Worked problems on a strand-edge site of an acyl-CoA thioesterase

The target is an acyl-CoA thioesterase from Bdellovibrionales, a member of a class of enzymes that split acyl-CoA into a fatty acid and coenzyme A. The site poses a mixed chemical problem: greasy aromatic side chains lie close to both positive and negative charges, beside a strand whose backbone can still form hydrogen bonds. A binder has to satisfy all three at once. Every structure and every verdict on binding here comes from computation, not from experiment.

Target sequence: MSRVFETQITIKFRDADPAQIMYFGNLFSFAHDCFEEFIVAAGYAWKEWFRKGDYMIPIRHAESDFLSPFRPGETYDVSVTVAQIRDTSFQMKYVFSKEGRRHGVVTMVHAVLDSATMQKTPVPRELRDRLTPYVEASA

Starting binder, 76 residues: HFEALRIVVDVEGNAITVTVRNLDTGKEETVTLGDYRISQELINGDLKVVYDRKTEYLEIYDKKGFLLAELYLPLN

Computed backbone of the complex, before any changes:
């Protein structure tokens, strides 16, 4: 049974695009903030692993789809899921919505690298186990 | 008027791809910056796309030079 992590973001007036067209770059920043919340909610001891230097999870690919305008002062619901887990990478998905309308979708692919060698390495079992409950259902 | 539809960032490929819709014609237009670690301008139809490495903003202009959109992309 797939789980979804749910949170919210609010677009602040200081974050508004002066041209009144949705500011696009902050959507990636908001998605990254949601990732950090998700990791804590999934019970993963993230800080201990990064503090020890066992591996890195750099972003190698990111996409955003802008489906409806975002407005300053408004709060949007964010659904966080894992789109897929591969051998040495995993893909996160973030759906931004308000009042039943999807406003944006962000996906981010994280590669897993061994910190000592900087080479791709399998997703650690502990991390895979924490991500797996949130993997989207297959068709 | 234009609206953004999609932004794709490929770190290994050093590429940023932006797709917009022209609200007056309904046509979609795609622009690719092939080396975003160096600020570039691309002209494709009615658009100019620039990534400024110092500010880390991606900017989209029409052919008359008016700013249509500005995005913060901290890729450095």
């Amino acid at each position: 049974m797939s789980r979804v992590f749910e949170t919210q973001i609010t677009i602040k007036f200081r974050d508004a695009d002066p041209a009144q067209i949705m500011y696009f770059g902050n959507l990636f920043s908001f998605a990254h903030d949601c990732f950090e919340e998700f990791i804590v909610a999934a019970g993963y001891a993230w800080k201990e692993w990064f503090r020890k230097g066992d591996y890195m999870i750099p972003i190698r690919h990111a996409e955003s789809d802008f489906l409806s305008p975002f407005r300053p002062g408004e709060t949007y619901d964010v659904s966080v899921t894992v789109a897929q887990i591969r051998d040495t990478s995993f893909q996160m998905k973030y759906v931004f919505s308000k009042e039943g309308r999807r406003h944006g979708v962000v996906t981010m692919v994280h590669a897993v690298l061994d910190s000592a060698t900087m080479q791709k390495t399998p997703v650690p079992r502990e991390l895979r186990d924490r991500l797996t409950p949130y993997v989207e259902a297959s068709a | 008027h234009f609206e953004a539809l999609r932004i794709v960032v490929d770190v290994e490929g050093n590429a940023i791809t932006v797709t917009v819709r022209n609200l007056d014609t309904g046509k979609e237009e795609t622009v690719t910056l092939g080396d975003y670690r160096i600020s570039q301008e691309l002209i494709n139809g009615d658009l100019k796309v620039v990534y400024d490495r110092k500010t880390e903003y991606l900017e989209i202009y029409d052919k008359k030079g008016f700013l249509l959109a500005e995005l913060y992309l901290p890729l450095n």

On the target, Phe24, Phe28 and Phe66 supply the greasy surface, Arg60 a positive charge, and Glu63 and Asp65 negative ones. The binder's first strand runs along the target strand, with backbone hydrogen bonds from Leu5, Ile7, Val9 and Val11 to target Phe66, Ser64, Ala62 and Arg60. Binder Arg6 forms salt bridges with target Glu63 and Asp65. Each candidate below is one swap on the incumbent, the best design so far.

1. Q: Ile7 sits in the binder's first strand, where its side chain rests against target Phe24, Phe28 and Phe66 and its backbone bonds to Ser64. What does the swap Ile7Arg do?
A: It is expected to hurt, so the starting design remains the incumbent. The model cannot place the new arginine reliably, so its contacts are unknown. A likely reason is that a charged side chain is a poor replacement for a greasy one among three phenylalanines.

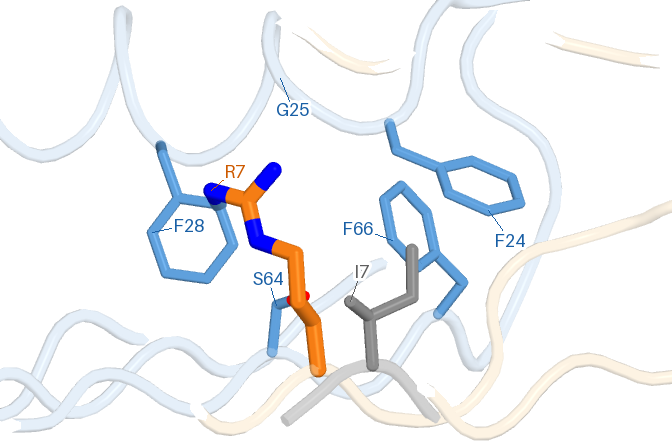
Close-up of Ile7Arg, with the old side chain gray, the new one orange and target residues, including Phe24, Phe28 and Phe66, blue. Each close-up shows one of several predicted models, with close polar atoms joined by dashes; the discussion ignores those that don't recur across predictions.

2. Q: The same Ile7, with the same three phenylalanine neighbours, can instead become small and polar. How does Ile7Ser fare?
A: Predicted affinity decreases again, and the incumbent stays. Here too the modelled position is too uncertain to read contacts from. Serine carries no charge, so the shared problem may be the loss of greasy surface.

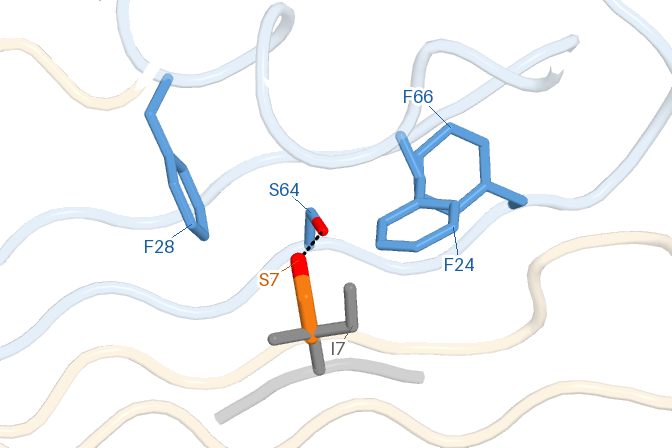
Close-up of Ile7Ser, with target residues Phe24, Phe28, Ser64 and Phe66.

3. Q: Phe2 lies in the loop before the first strand and has no steady contact with the target. Does the larger aromatic in Phe2Trp change anything?
A: Predicted affinity holds about level, and the incumbent is kept. The tryptophan finds no steady target contact either, which fits the flat result.

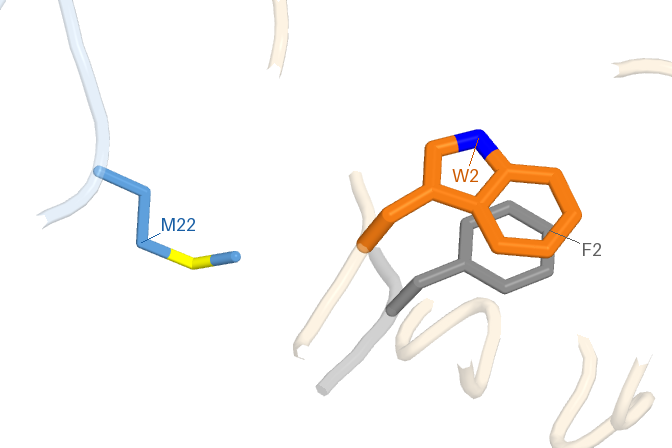
Close-up of Phe2Trp, with target residue Met22.

4. Q: Ala69, in the binder's last strand, touches target Phe24. What follows from the polar swap Ala69Asn?
A: Little changes in the prediction, and the incumbent stands. Asparagine leaves Phe24 and lies against target Met22 instead. One modest contact seems to have been exchanged for another.

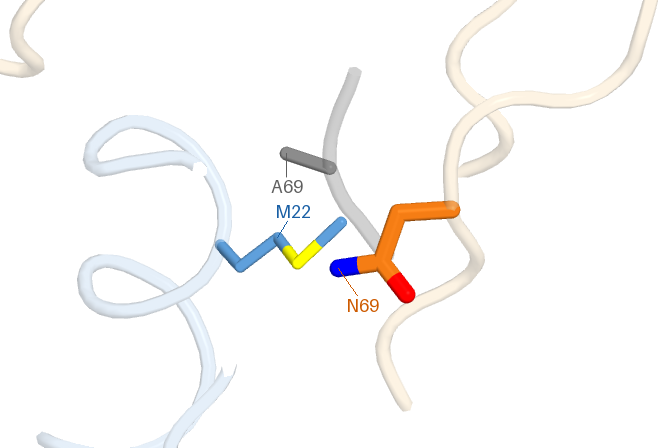
Close-up of Ala69Asn, with the old binder laid onto the new pose and target residue Met22 shown.

5. Q: Glu12, near the end of the first strand, lies against target Arg60, its opposite in charge. What happens when Glu12Leu removes that charge and puts a greasy side chain there?
A: The swap is expected to hurt, and the incumbent is unchanged. No reliable position emerges for the leucine. Losing a negative charge beside an arginine is one possible cause, though the contacts cannot confirm it.

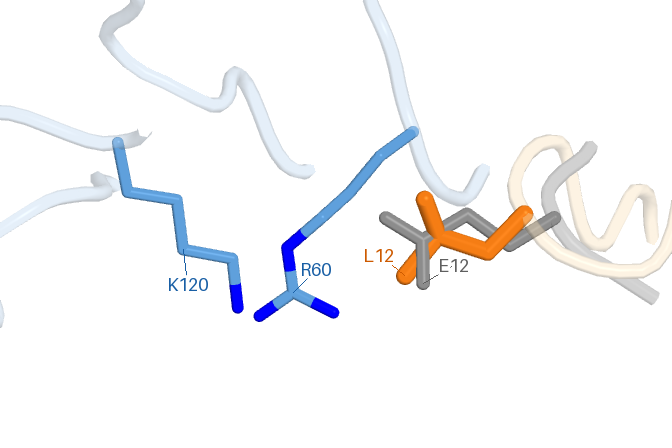
Close-up of Glu12Leu, with target residues Arg60 and Lys120.

6. Q: Glu12 is still in place beside target Arg60. Is the smaller greasy side chain of Glu12Val any different from leucine?
A: It is expected to help, and by a large margin, so this candidate becomes the incumbent. Valine itself makes no steady target contact, but the whole pose shifts. Binder Phe2 now reaches target Phe66, Leu67 and Ser68, while Ala4 loses Phe24 and Ile7 loses Phe28 and Phe66. Since leucine also removes the charge, charge loss alone cannot explain the gain; valine's smaller size may matter, and the new Phe2 contacts may contribute.

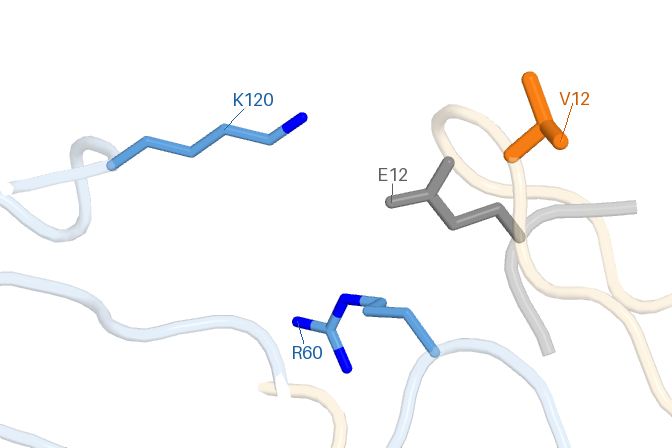
Close-up of Glu12Val, with target residues Arg60 and Lys120.

7. Q: In the new incumbent, Arg6 of the first strand lies along target Glu63 and Asp65 and forms salt bridges with both. Can Arg6His do the same work?
A: Predicted affinity barely moves, and the incumbent remains. Histidine hydrogen-bonds to both acids and still lies against Glu63. Those polar contacts may make up for the lost salt bridges.

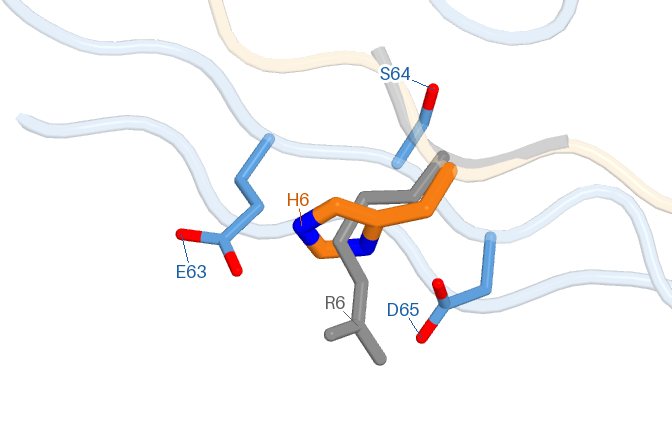
Close-up of Arg6His, with target residues Glu63, Ser64 and Asp65.

8. Q: Leu42 sits in the binder's fourth strand, with no steady contact to the target. Does a swap away from the interface, Leu42Asn, matter?
A: Predicted affinity increases, a plain gain, and this candidate becomes the incumbent, now carrying both Glu12Val and Leu42Asn. Asparagine makes no steady target contact either, so the contacts do not explain the improvement.

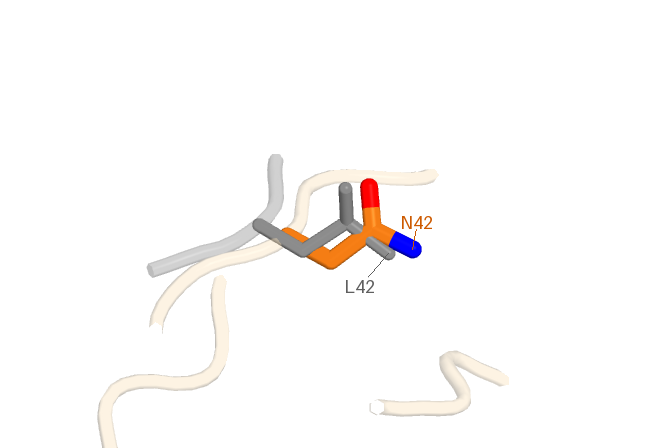
Close-up of Leu42Asn, where no target residue is close enough to be drawn.

9. Q: Leu71, in the last strand, lies against target Phe28. What does its isomer do in Leu71Ile?
A: The prediction stays about where it was, and so does the incumbent. Isoleucine keeps Phe28 and adds target Ile59, but binder Arg6 loses its contacts with Glu63, salt bridge included. The greasy gain and the charged loss may roughly cancel.

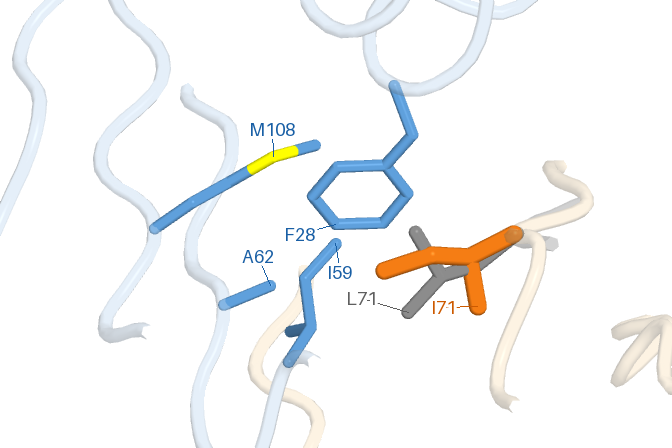
Close-up of Leu71Ile, with target residues Phe28, Ile59, Ala62 and Met108.

10. Q: Val9, mid-strand, contributes a backbone hydrogen bond to target Ala62. With Phe28 nearby, what does the much larger aromatic of Val9Trp bring?
A: Predicted affinity decreases sharply, and the incumbent is retained. Tryptophan keeps the backbone bond and gains contact with Phe28 and Ala62, yet the pose shifts. Binder Phe2 loses target Phe66, Leu67 and Ser68, while Ala4 and Ile7 pick up phenylalanine contacts. The likely trouble is bulk, with the side chain too large for the incumbent's pose.

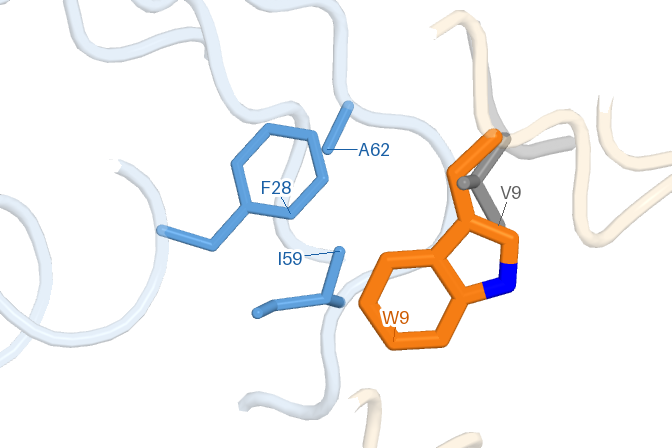
Close-up of Val9Trp, with target residues Phe28, Ile59 and Ala62.

11. Q: Leu73, in the loop after the last strand, rests against target Ile59. Can a small polar residue hold the spot in Leu73Ser?
A: This one is expected to hurt, and the incumbent stays. The serine side chain hydrogen-bonds to the backbone of Ile59, and nearby Val9 and Leu71 gain contacts with Phe28 and Ile59. Those additions do not rescue the prediction, perhaps because serine offers little greasy surface to Ile59.

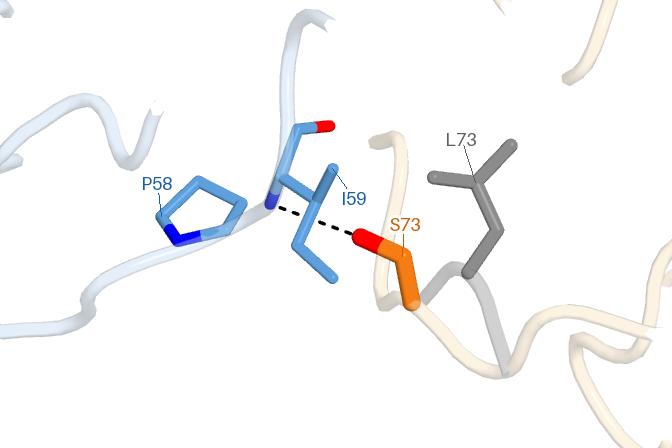
Close-up of Leu73Ser, with target residues Pro58 and Ile59.

12. Q: Val11 bonds through its backbone to target Arg60 and also lies against that residue. Does Val11Glu, which sets a negative charge beside the arginine, pay off?
A: Predicted affinity drops by a large amount, and the incumbent holds. The salt bridge to Arg60 does form, and the backbone bond survives. Elsewhere, however, binder Asp10 loses its hydrogen bond to His61 and Leu68 its backbone bond to Gly25. Those losses may contribute, but the contacts do not fully account for so large a fall.

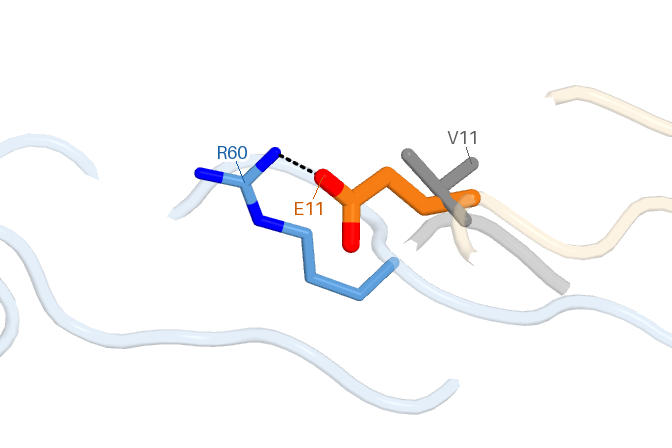
Close-up of Val11Glu, with target residue Arg60.

13. Q: Arg6 again, with its salt bridges to target Glu63 and Asp65. What if the positive charge stays but the side chain changes, as in Arg6Lys?
A: No clear change is predicted, and the incumbent is kept. Lysine preserves both salt bridges while losing the broader contact arginine made with the two acids. Keeping the charge is probably what holds the result level.

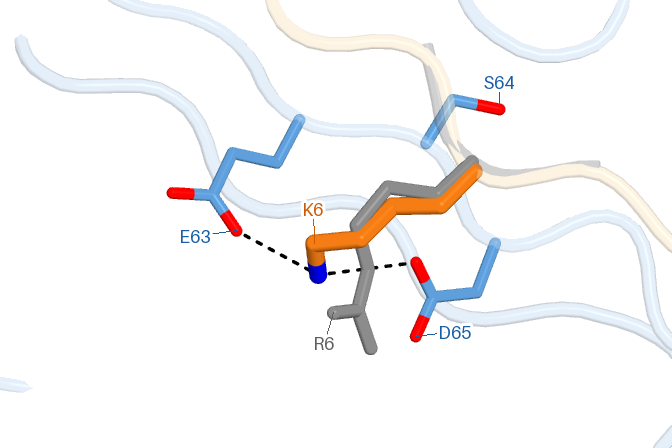
Close-up of Arg6Lys, with target residues Glu63, Ser64 and Asp65.

14. Q: Glu70, in the last strand, has only faint contact with target Tyr23, Gly25, Asn26, Phe28 and Ser29. What does shortening it by Glu70Asp do?
A: The two designs are predicted to be about equal, so the incumbent stays. Aspartate has the same charge and keeps faint contact with Gly25, Phe28 and Ser29. A small change at a weak contact plausibly has little effect.

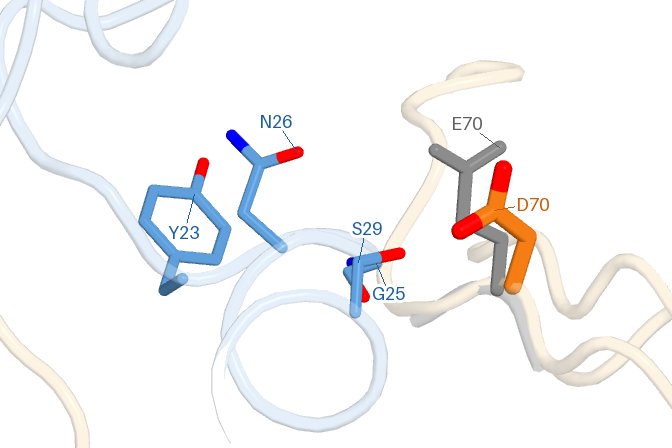
Close-up of Glu70Asp, with target residues Tyr23, Gly25, Asn26 and Ser29.

15. Q: In the incumbent's pose, Phe2 lies against target Phe66, Leu67, Ser68 and Pro69. Is an aromatic needed there, or will Phe2Leu serve?
A: Predicted affinity is much the same, and the incumbent stands. Leucine gives up all four contacts and rests against target Ile21 instead. A greasy side chain still finds a greasy neighbour, which may be why little is lost.

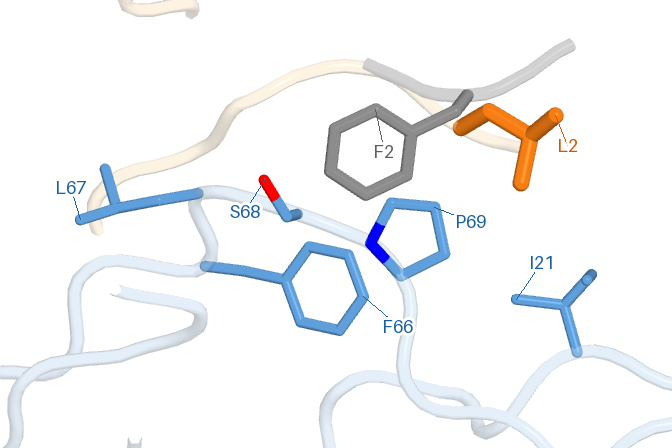
Close-up of Phe2Leu, with target residues Ile21, Phe66, Leu67, Ser68 and Pro69.

16. Q: Leu73 still lies against target Ile59. Does a larger greasy residue, Leu73Phe, improve on it?
A: It is expected to hurt, and the incumbent is unchanged. Phenylalanine has only slight contact with Ile59. Greasiness alone does not seem to be enough, and the bulkier ring probably fits this spot less well.

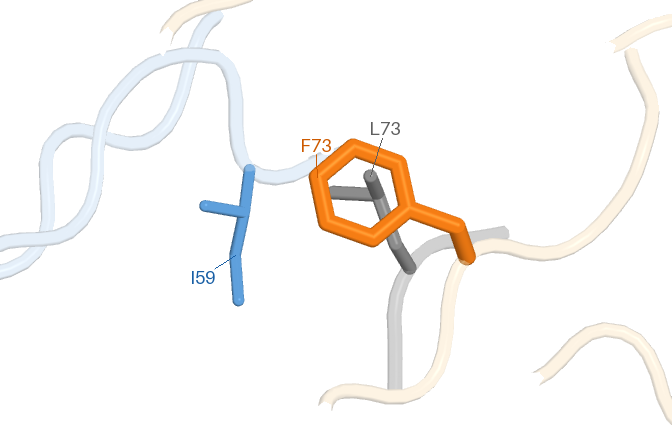
Close-up of Leu73Phe, with target residue Ile59.

17. Q: Asp10, in the first strand, hydrogen-bonds to target His61. What is the cost of removing that side chain's polar group with Asp10Ala?
A: Next to none is predicted, and the incumbent remains. Alanine only grazes Arg60 and His61, while neighbouring Val8 gains contact with His61. That new contact may offset the lost hydrogen bond.

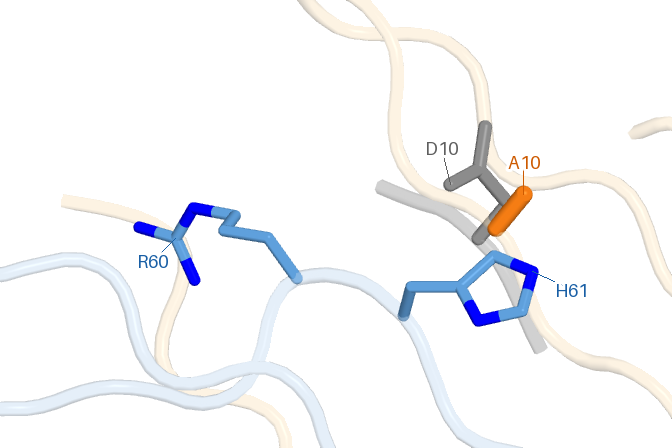
Close-up of Asp10Ala, with target residues Arg60 and His61.

18. Q: Leu71 lies against target Phe28. Can an aromatic partner do better in Leu71Phe?
A: Predicted affinity decreases, and the incumbent keeps its place. The new ring holds on to Phe28 and adds Ala62, so the contact list alone does not explain the loss. Its greater size is the likelier problem, as isoleucine, close to leucine in size, is predicted to be neutral here.

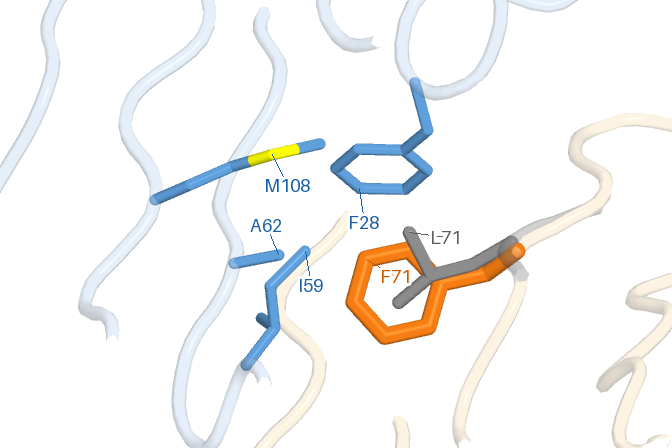
Close-up of Leu71Phe, with target residues Phe28, Ile59, Ala62 and Met108.

The best design overall is therefore the start plus Glu12Val and Leu42Asn, with a predicted affinity far above the starting design's.

Final binder: HFEALRIVVDVVGNAITVTVRNLDTGKEETVTLGDYRISQENINGDLKVVYDRKTEYLEIYDKKGFLLAELYLPLN

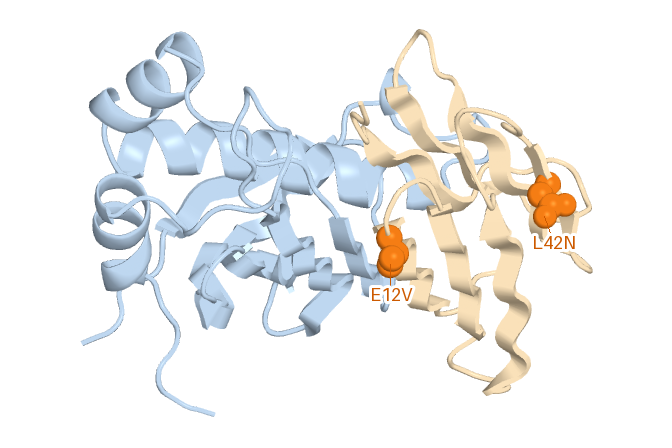
The whole final complex, with the target pale blue, the binder pale orange and the side chains that differ from the start as orange spheres.

What does this target want from a binder? The predictions favor a first strand that pairs with the target backbone from Arg60 to Phe66, through binder positions 5, 7, 9 and 11. Position 7 calls for a greasy side chain, though its two swaps were tried only in the starting pose. Positions 9 and 11 favor valine: tryptophan at 9 and glutamate at 11 are both predicted to be costly, even though each gains contacts.

Position 6 should face target Glu63 and Asp65 with a side chain that can pair with acids; arginine, lysine and histidine are predicted to be about equal. At the far end of the interface, leucine suits positions 71 and 73, against target Phe28 and Ile59. Isoleucine is tolerated at 71, but phenylalanine is disfavored at both, as is serine at 73.

Position 12 strongly favors valine over glutamate, yet leucine is predicted to be worse than glutamate, so size seems to matter there as well as polarity. Asparagine is preferred to leucine at 42, for reasons the contacts do not show. Positions 2, 10, 69 and 70 look forgiving in the swaps tried. The main things to avoid are oversized side chains along the paired strands, polar replacements where the binder meets greasy surface, and the assumption that one more contact means stronger predicted binding.